# Designing a nanobody against alkyl hydroperoxide reductase subunit F

The target is subunit F of a gammaproteobacterial alkyl hydroperoxide reductase, possibly just one domain of it. Its binding site spans a helix, neighbouring strands and nearby loops. The binder is a 120-residue nanobody, numbered sequentially rather than by an antibody scheme. Every structure and binding verdict here comes from computation, not measurement.

Target sequence: MLDANLKTQLTAYLERVTRPIQINASIDESAGSREMLDLLEDLVLLSDKISLDIHRDDNQRKPSFALTTPGQDISLRFAGLPMGHEFTSLVLALLQVVATRPRPPPS

Starting nanobody: QVQLVETGGGLVQAGGSLRLSCAASGNIDSLYIMGWFRQAPGKQRELVAAILRGGGLEYADSVKGRFTISRDNTKGSVYLQMNSLKPEDTAVYYCAAGDKGYSLSDYTYWGRGTQVTVSS

This is the structural model for those sequences.
Amino acid sequence: MLDANLKTQLTAYLERVTRPIQINASIDESAGSREMLDLLEDLVLLSDKISLDIHRDDNQRKPSFALTTPGQDISLRFAGLPMGHEFTSLVLALLQVVATRPRPPPS
Amino acid sequence: QVQLVETGGGLVQAGGSLRLSCAASGNIDSLYIMGWFRQAPGKQRELVAAILRGGGLEYADSVKGRFTISRDNTKGSVYLQMNSLKPEDTAVYYCAAGDKGYSLSDYTYWGRGTQVTVSS
Repeated sequence: MLDANLKTQLTAYLERVTRPIQINASIDESAGSREMLDLLEDLVLLSDKISLDIHRDDNQRKPSFALTTPGQDISLRFAGLPMGHEFTSLVLALLQVVATRPRPPPS
Repeated sequence: QVQLVETGGGLVQAGGSLRLSCAASGNIDSLYIMGWFRQAPGKQRELVAAILRGGGLEYADSVKGRFTISRDNTKGSVYLQMNSLKPEDTAVYYCAAGDKGYSLSDYTYWGRGTQVTVSS
């Protein structure tokens, strides 16, 4: 679970996201998978642009998750709960994957 | 305590659709995970689909692309839209929920089940 200071900082960063981000989480029954999911659920609550799909029987290491955006082949994968500098890398990846040039959706 | 009541089961021909509904009552604000399980005669109960309070989704491989779970946290309701039904989907479908966690043992509240029968 993110603390309040991190949630405030992430909310400000996530306001710049203009494209959907899909998180594909690969989990097992371990405590590490539980802690990773707690973080990812917090991210989903912070932005309506973020969705979370959960997979138990995929061919990925567990726990891990990937960030992807529809229409791009780019996928960034993290091994487990990002801590310390890995958390900063997650924030930067969220910004780089989807927010380089905001555009309004077609109407 | 939380009570779960399923509706929407029935008989349908292969290729058809059904929508299951589950209403939760009691202390519904505590619910973290809600989902649907099914059990065919002589088989083990299996997870069909689950949805976390934040919107995280899980589907069994056998139903992915055909079934859609959704949740209304305000009403404490969870729904399962079942499209392109097959005879192997025939089972009793159970609504289930838990206060925390996402492991199969974390589902502590269970409905009575609703029969879904898919004829060829």

Initially, the binder's CDR2 loop meets target E41 on the helix, L52 and I54 on a strand, and R56 just beyond. CDR3 lies against target I27, E29, R34 and L37. Each variant is made from, and compared with, the best design so far, called the template.

## CDR3 and CDR2 against the helix

What is the expected effect of Y102->D on binding? It is expected to enhance binding. The CDR3 tyrosine packs against target I27, S33, R34, L37 and R56, whereas aspartate makes only a backbone hydrogen bond to R34. Elsewhere, binder Y32 settles against target E41, and binder K100 forms a salt bridge with target D38. These shifts may compensate, but the contacts at 102 do not explain the gain. This variant becomes the template.

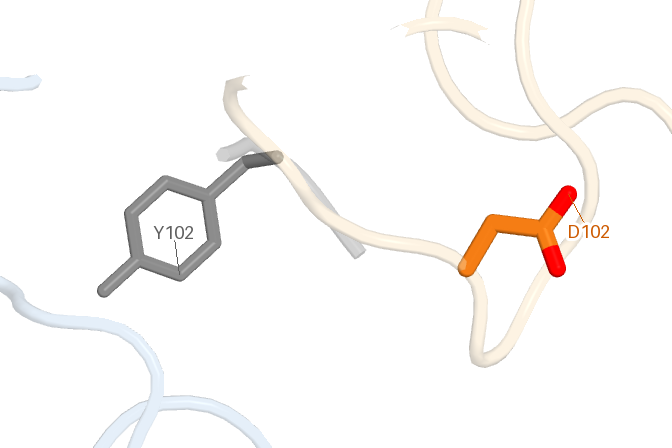
Y102->D with the old binder laid onto the new pose, the old side chain gray and the new one orange; target residues, blue in other close-ups, are too distant to be drawn. These views use one predicted model apiece and draw its polar contacts as dashes; some don't hold up in repeat predictions, and the text doesn't count them.

Is the G54->A + D102->P variant predicted to bind more tightly or more loosely? More tightly. Alanine keeps glycine's backbone hydrogen bond to target E41 and adds packing on E41 and L45, while the neighbouring CDR2 backbone also bonds to E41. Proline packs against target I27, R34 and L37, and its backbone bonds to R56. Compact nonpolar side chains plausibly suit both patches, though neither substitution can be credited alone. Both enter the template.

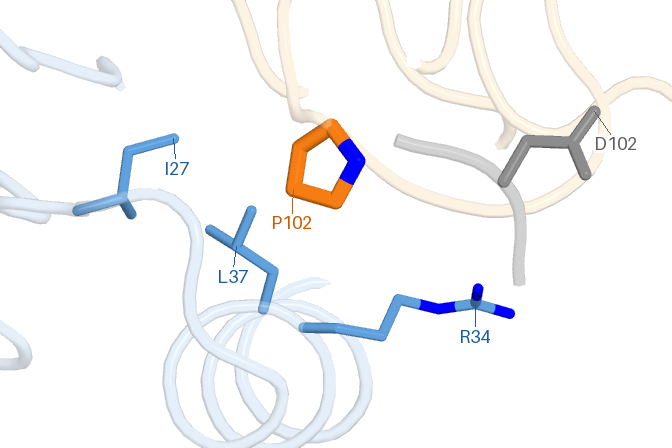
D102->P beside target I27, R34 and L37, with the old binder laid onto the new pose.

Does L52->I + G56->Y + S105->V make a better binder in the model? No, a far worse one, with no reliable binding arrangement. In the template, binder L52 packs on target L37, E41 and I54, binder G56 bonds through its backbone to E41, and binder S105 only grazes target E29. A ring replacing glycine could crowd the interface, but the cause is not isolated. The template stands.

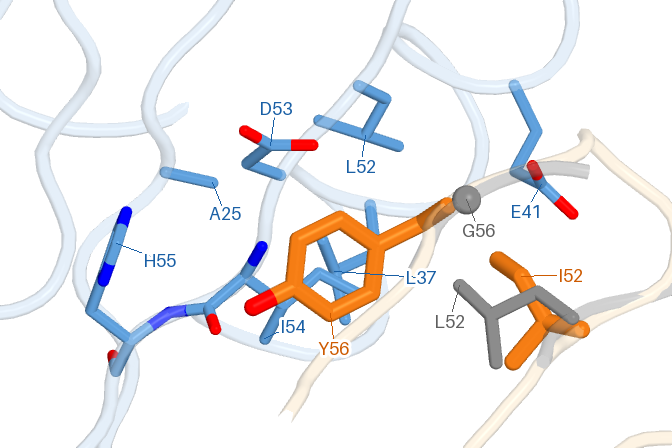
G56->Y and L52->I laid onto the template's pose, near target L37, E41, L52 and I54.

Would G56->D + P102->S + S105->G be expected to loosen the binder's hold? Yes, greatly, and the model cannot place the binder with confidence. Aspartate brings negative charge to a position that bonds to the acidic target E41, and serine offers less nonpolar surface than proline to target I27 and L37. Either might matter more than losing binder S105's marginal contact. None is kept.

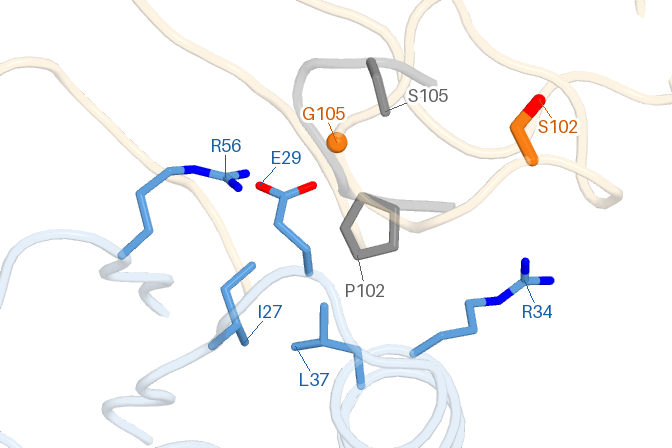
P102->S and S105->G laid onto the template's pose, near target I27, E29, R34, L37 and R56.

## CDR1, CDR2 and the surface around target E41

Does Y32->H make the nanobody a weaker predicted binder? Yes, much weaker. The CDR1 tyrosine packs on target R34, while histidine instead packs against and hydrogen-bonds to E41. Meanwhile, the backbone of binder R53, A54 and G55 loses its bonds to E41. The larger tyrosine ring may fit better, though the contacts alone do not account for so large a drop. Tyrosine stays.

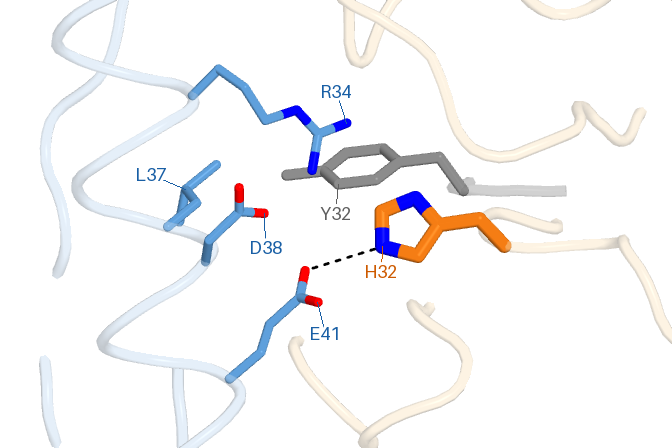
Y32->H beside target R34, L37, D38 and E41.

How is A54->R + K100->G expected to affect binding? It should diminish binding sharply. Arginine still packs on target E41 and L45 and gains a salt bridge with D42, but the backbone bonds from binder positions 53 and 54 to E41 disappear. Glycine preserves lysine's backbone bond to target R34. A new charge pair evidently does not guarantee improvement, and the template is unchanged.

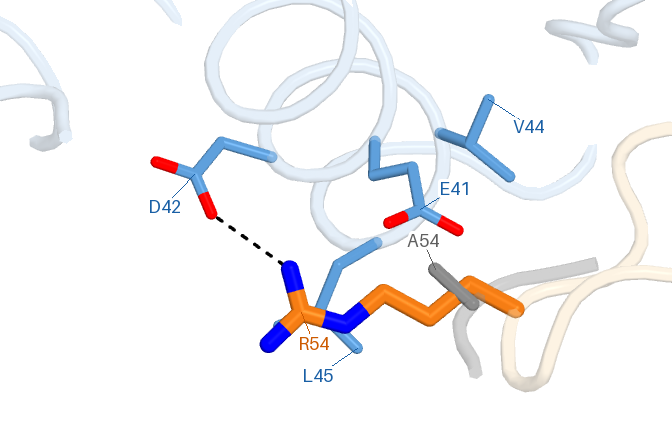
A54->R beside target E41, D42, V44 and L45.

Is L57->I + P102->Q a tighter or a looser binder in the prediction? Much looser. Isoleucine retains leucine's backbone pairing with target L52 and I54. Glutamine bonds through its backbone to target R34 but lacks proline's packing on I27, R34 and L37, and part of CDR2 loses its bonds to E41. The lost packing is a plausible cause, although the substitutions are not separated. Both are dropped.

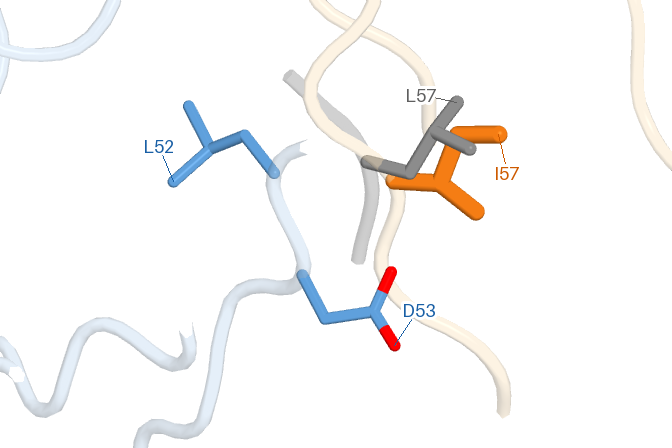
L57->I beside target L52 and D53.

Is A54->Y + L57->Y + S105->Y predicted to make a better binder? No, a far worse one. Binder Y54 packs on target L45 but loses alanine's contacts with E41. Binder Y57 keeps the strand pairing and adds packing on target L52 and D53, while binder Y105 reaches target I27 and R56. The binder shifts, suggesting that the rings find their contacts at the expense of the overall fit. The template remains.

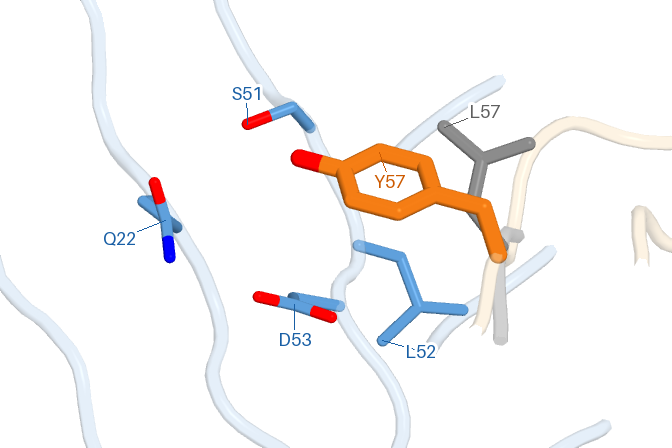
L57->Y beside target Q22, S51, L52 and D53.

Should L52->R + A54->R + P102->Y loosen the modelled hold? Yes, substantially. Binder R52 keeps leucine's contact with target I54, loses those with L37 and E41, and puts positive charge near target R56, where repulsion is likely. Binder R54 again pairs with target D42. Binder Y102 hydrogen-bonds to target D38 but lacks proline's packing on I27. None is carried forward.

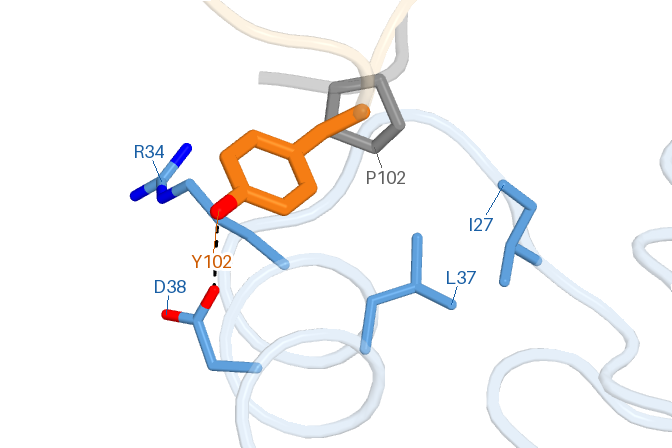
P102->Y beside target I27, R34, L37 and D38.

## The contacts with target R34 and R56

Does K100->Q weaken predicted binding? No, it is about equivalent. Both residues bond to target R34 through the backbone, which suggests that lysine's charge contributes little here. The template keeps lysine.

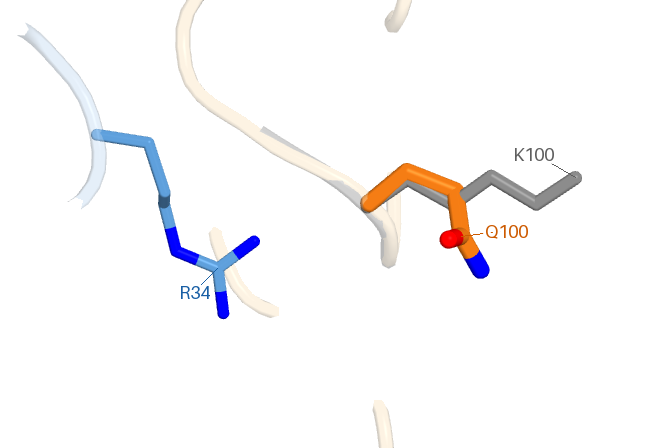
K100->Q beside target R34.

What effect is L52->Y + G98->S + K100->Y expected to have? It should enhance binding. Binder Y52 keeps the packing on target I54 and trades contacts with L37 and E41 for a hydrogen bond to R56, offering a neutral partner where arginine brought a like charge. Binder position 98 makes no steady contact before or after, and Y100 keeps the backbone bond to target R34.

Binder Y32 now packs on and bonds to target E41, while binder residues 53 to 55 lose their backbone bonds to it, so those bonds appear dispensable in this setting. Credit cannot be divided among the substitutions, and all three join the template.

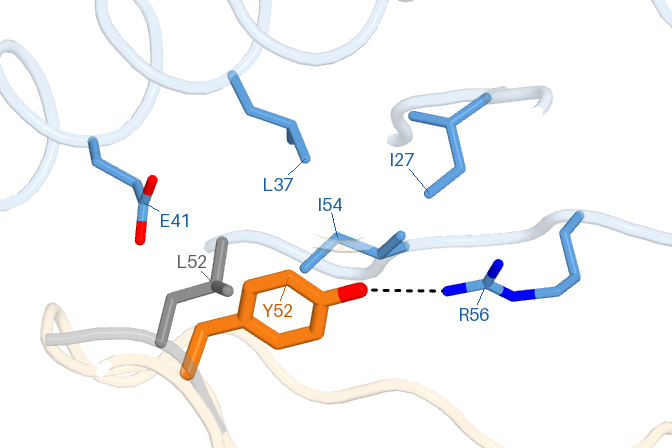
L52->Y beside target I27, L37, E41, I54 and R56.

## CDR2 along the strand, with the flanking loops

Is G56->W + E58->F predicted to be tighter or looser? Far looser, with no dependable placement on the target. Binder G56 only brushes target L52 and I54, while binder E58 packs on I54 and R56 and forms a salt bridge with R56. Phenylalanine cannot supply that charge, and tryptophan may not fit in glycine's place. Neither is adopted.

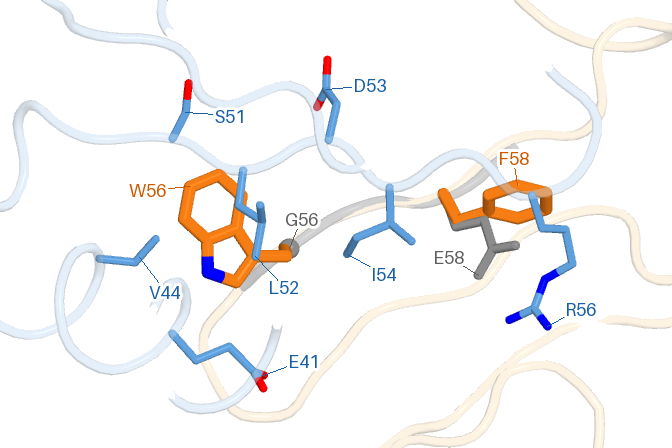
G56->W and E58->F laid onto the template's pose, near target E41, V44, L52, I54 and R56.

Does Y52->N + L57->I give a better predicted binder? No, a much poorer one, whose position on the target is uncertain. Asparagine is probably too short to reproduce tyrosine's packing on target I54 and its bond to R56. Isoleucine preserved the backbone pairing with target L52 and I54 earlier, but that variant also fared badly, so it cannot be cleared. The template stands.

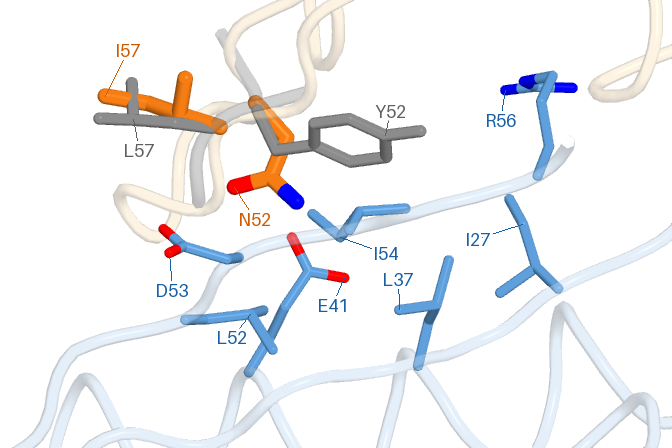
Y52->N and L57->I laid onto the template's pose, near target L37, E41, L52, I54 and R56.

Would E58->T be expected to loosen the hold? Yes, severely: this substitution alone leaves no convincing complex. Threonine is shorter than glutamate and uncharged, so the likely explanation is loss of the salt bridge to target R56, along with packing on I54 and R56. Glutamate stays.

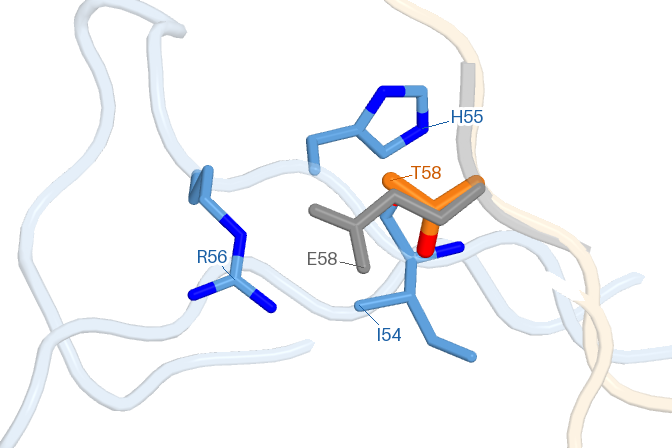
E58->T laid onto the template's pose, near target I54, H55 and R56.

Is Y32->N + Y52->S + L104->I a weaker binder in the model? Yes, far weaker, and no trustworthy arrangement emerges. Small polar residues replace the rings that meet target E41 and I54. Binder L104, which packs on target R56 and bonds through its backbone to E29, changes shape too. Lost aromatic packing is a reasonable but unisolated explanation, and the template is retained.

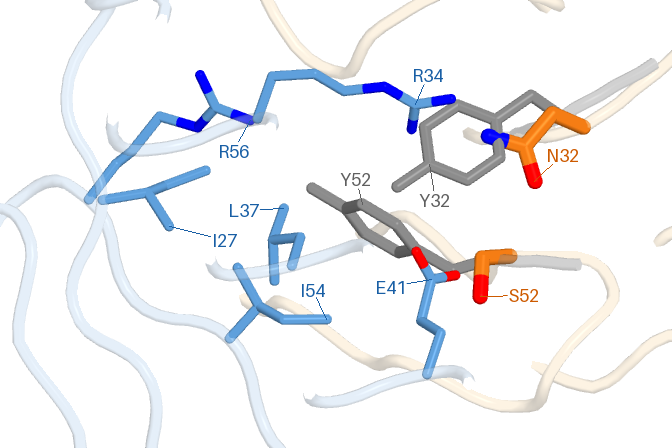
Y32->N and Y52->S laid onto the template's pose, near target R34, L37, E41, I54 and R56.

What is Y32->I + E58->N expected to do to binding? It should reduce it greatly, again leaving the binder without a reliable position. Isoleucine cannot make tyrosine's side-chain hydrogen bond to target E41, and asparagine cannot form glutamate's salt bridge with target R56. Both are discarded.

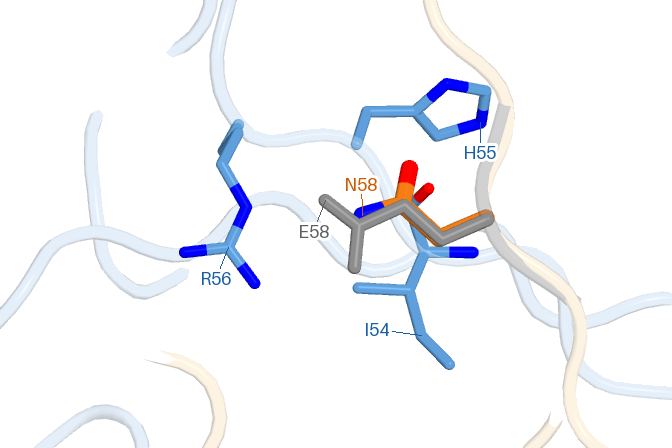
E58->N laid onto the template's pose, near target I54, H55 and R56.

## What the target wants from a binder

The best design carries L52->Y + G54->A + G98->S + K100->Y + Y102->P. It is predicted to bind far better than the starting nanobody, although confidence in its modelled interface is only moderate.

Final nanobody: QVQLVETGGGLVQAGGSLRLSCAASGNIDSLYIMGWFRQAPGKQRELVAAIYRAGGLEYADSVKGRFTISRDNTKGSVYLQMNSLKPEDTAVYYCAASDYGPSLSDYTYWGRGTQVTVSS

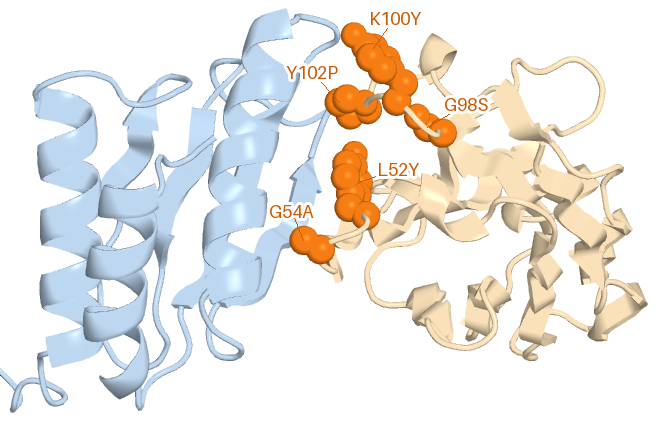
The final complex, with the target pale blue, the binder pale orange and side chains that differ from the start as orange spheres.

The predictions favor a binder that surrounds target R56, with an acidic E58, a hydrogen-bonding Y52 and a nonpolar L104. The case for E58 is clearest, since replacing it alone is so damaging. Beside it, binder L57 pairs its backbone with target L52 and I54, and framework K64 bonds to target H55.

Along the helix, they favor tyrosine at binder position 32 against target E41, a small alanine at 54 against E41, V44 and L45, and a compact proline at 102 against I27, R34 and L37. Binder S103 and L104 hydrogen-bond to target E29. Position 100 binds through its backbone and appears tolerant of different side chains.

The predictions argue against removing the charge at binder position 58 or replacing Y32. With less certainty, because these substitutions come in combinations, they also disfavor bulky residues at 54, replacing G56 or L57, and positive or small polar side chains at 52.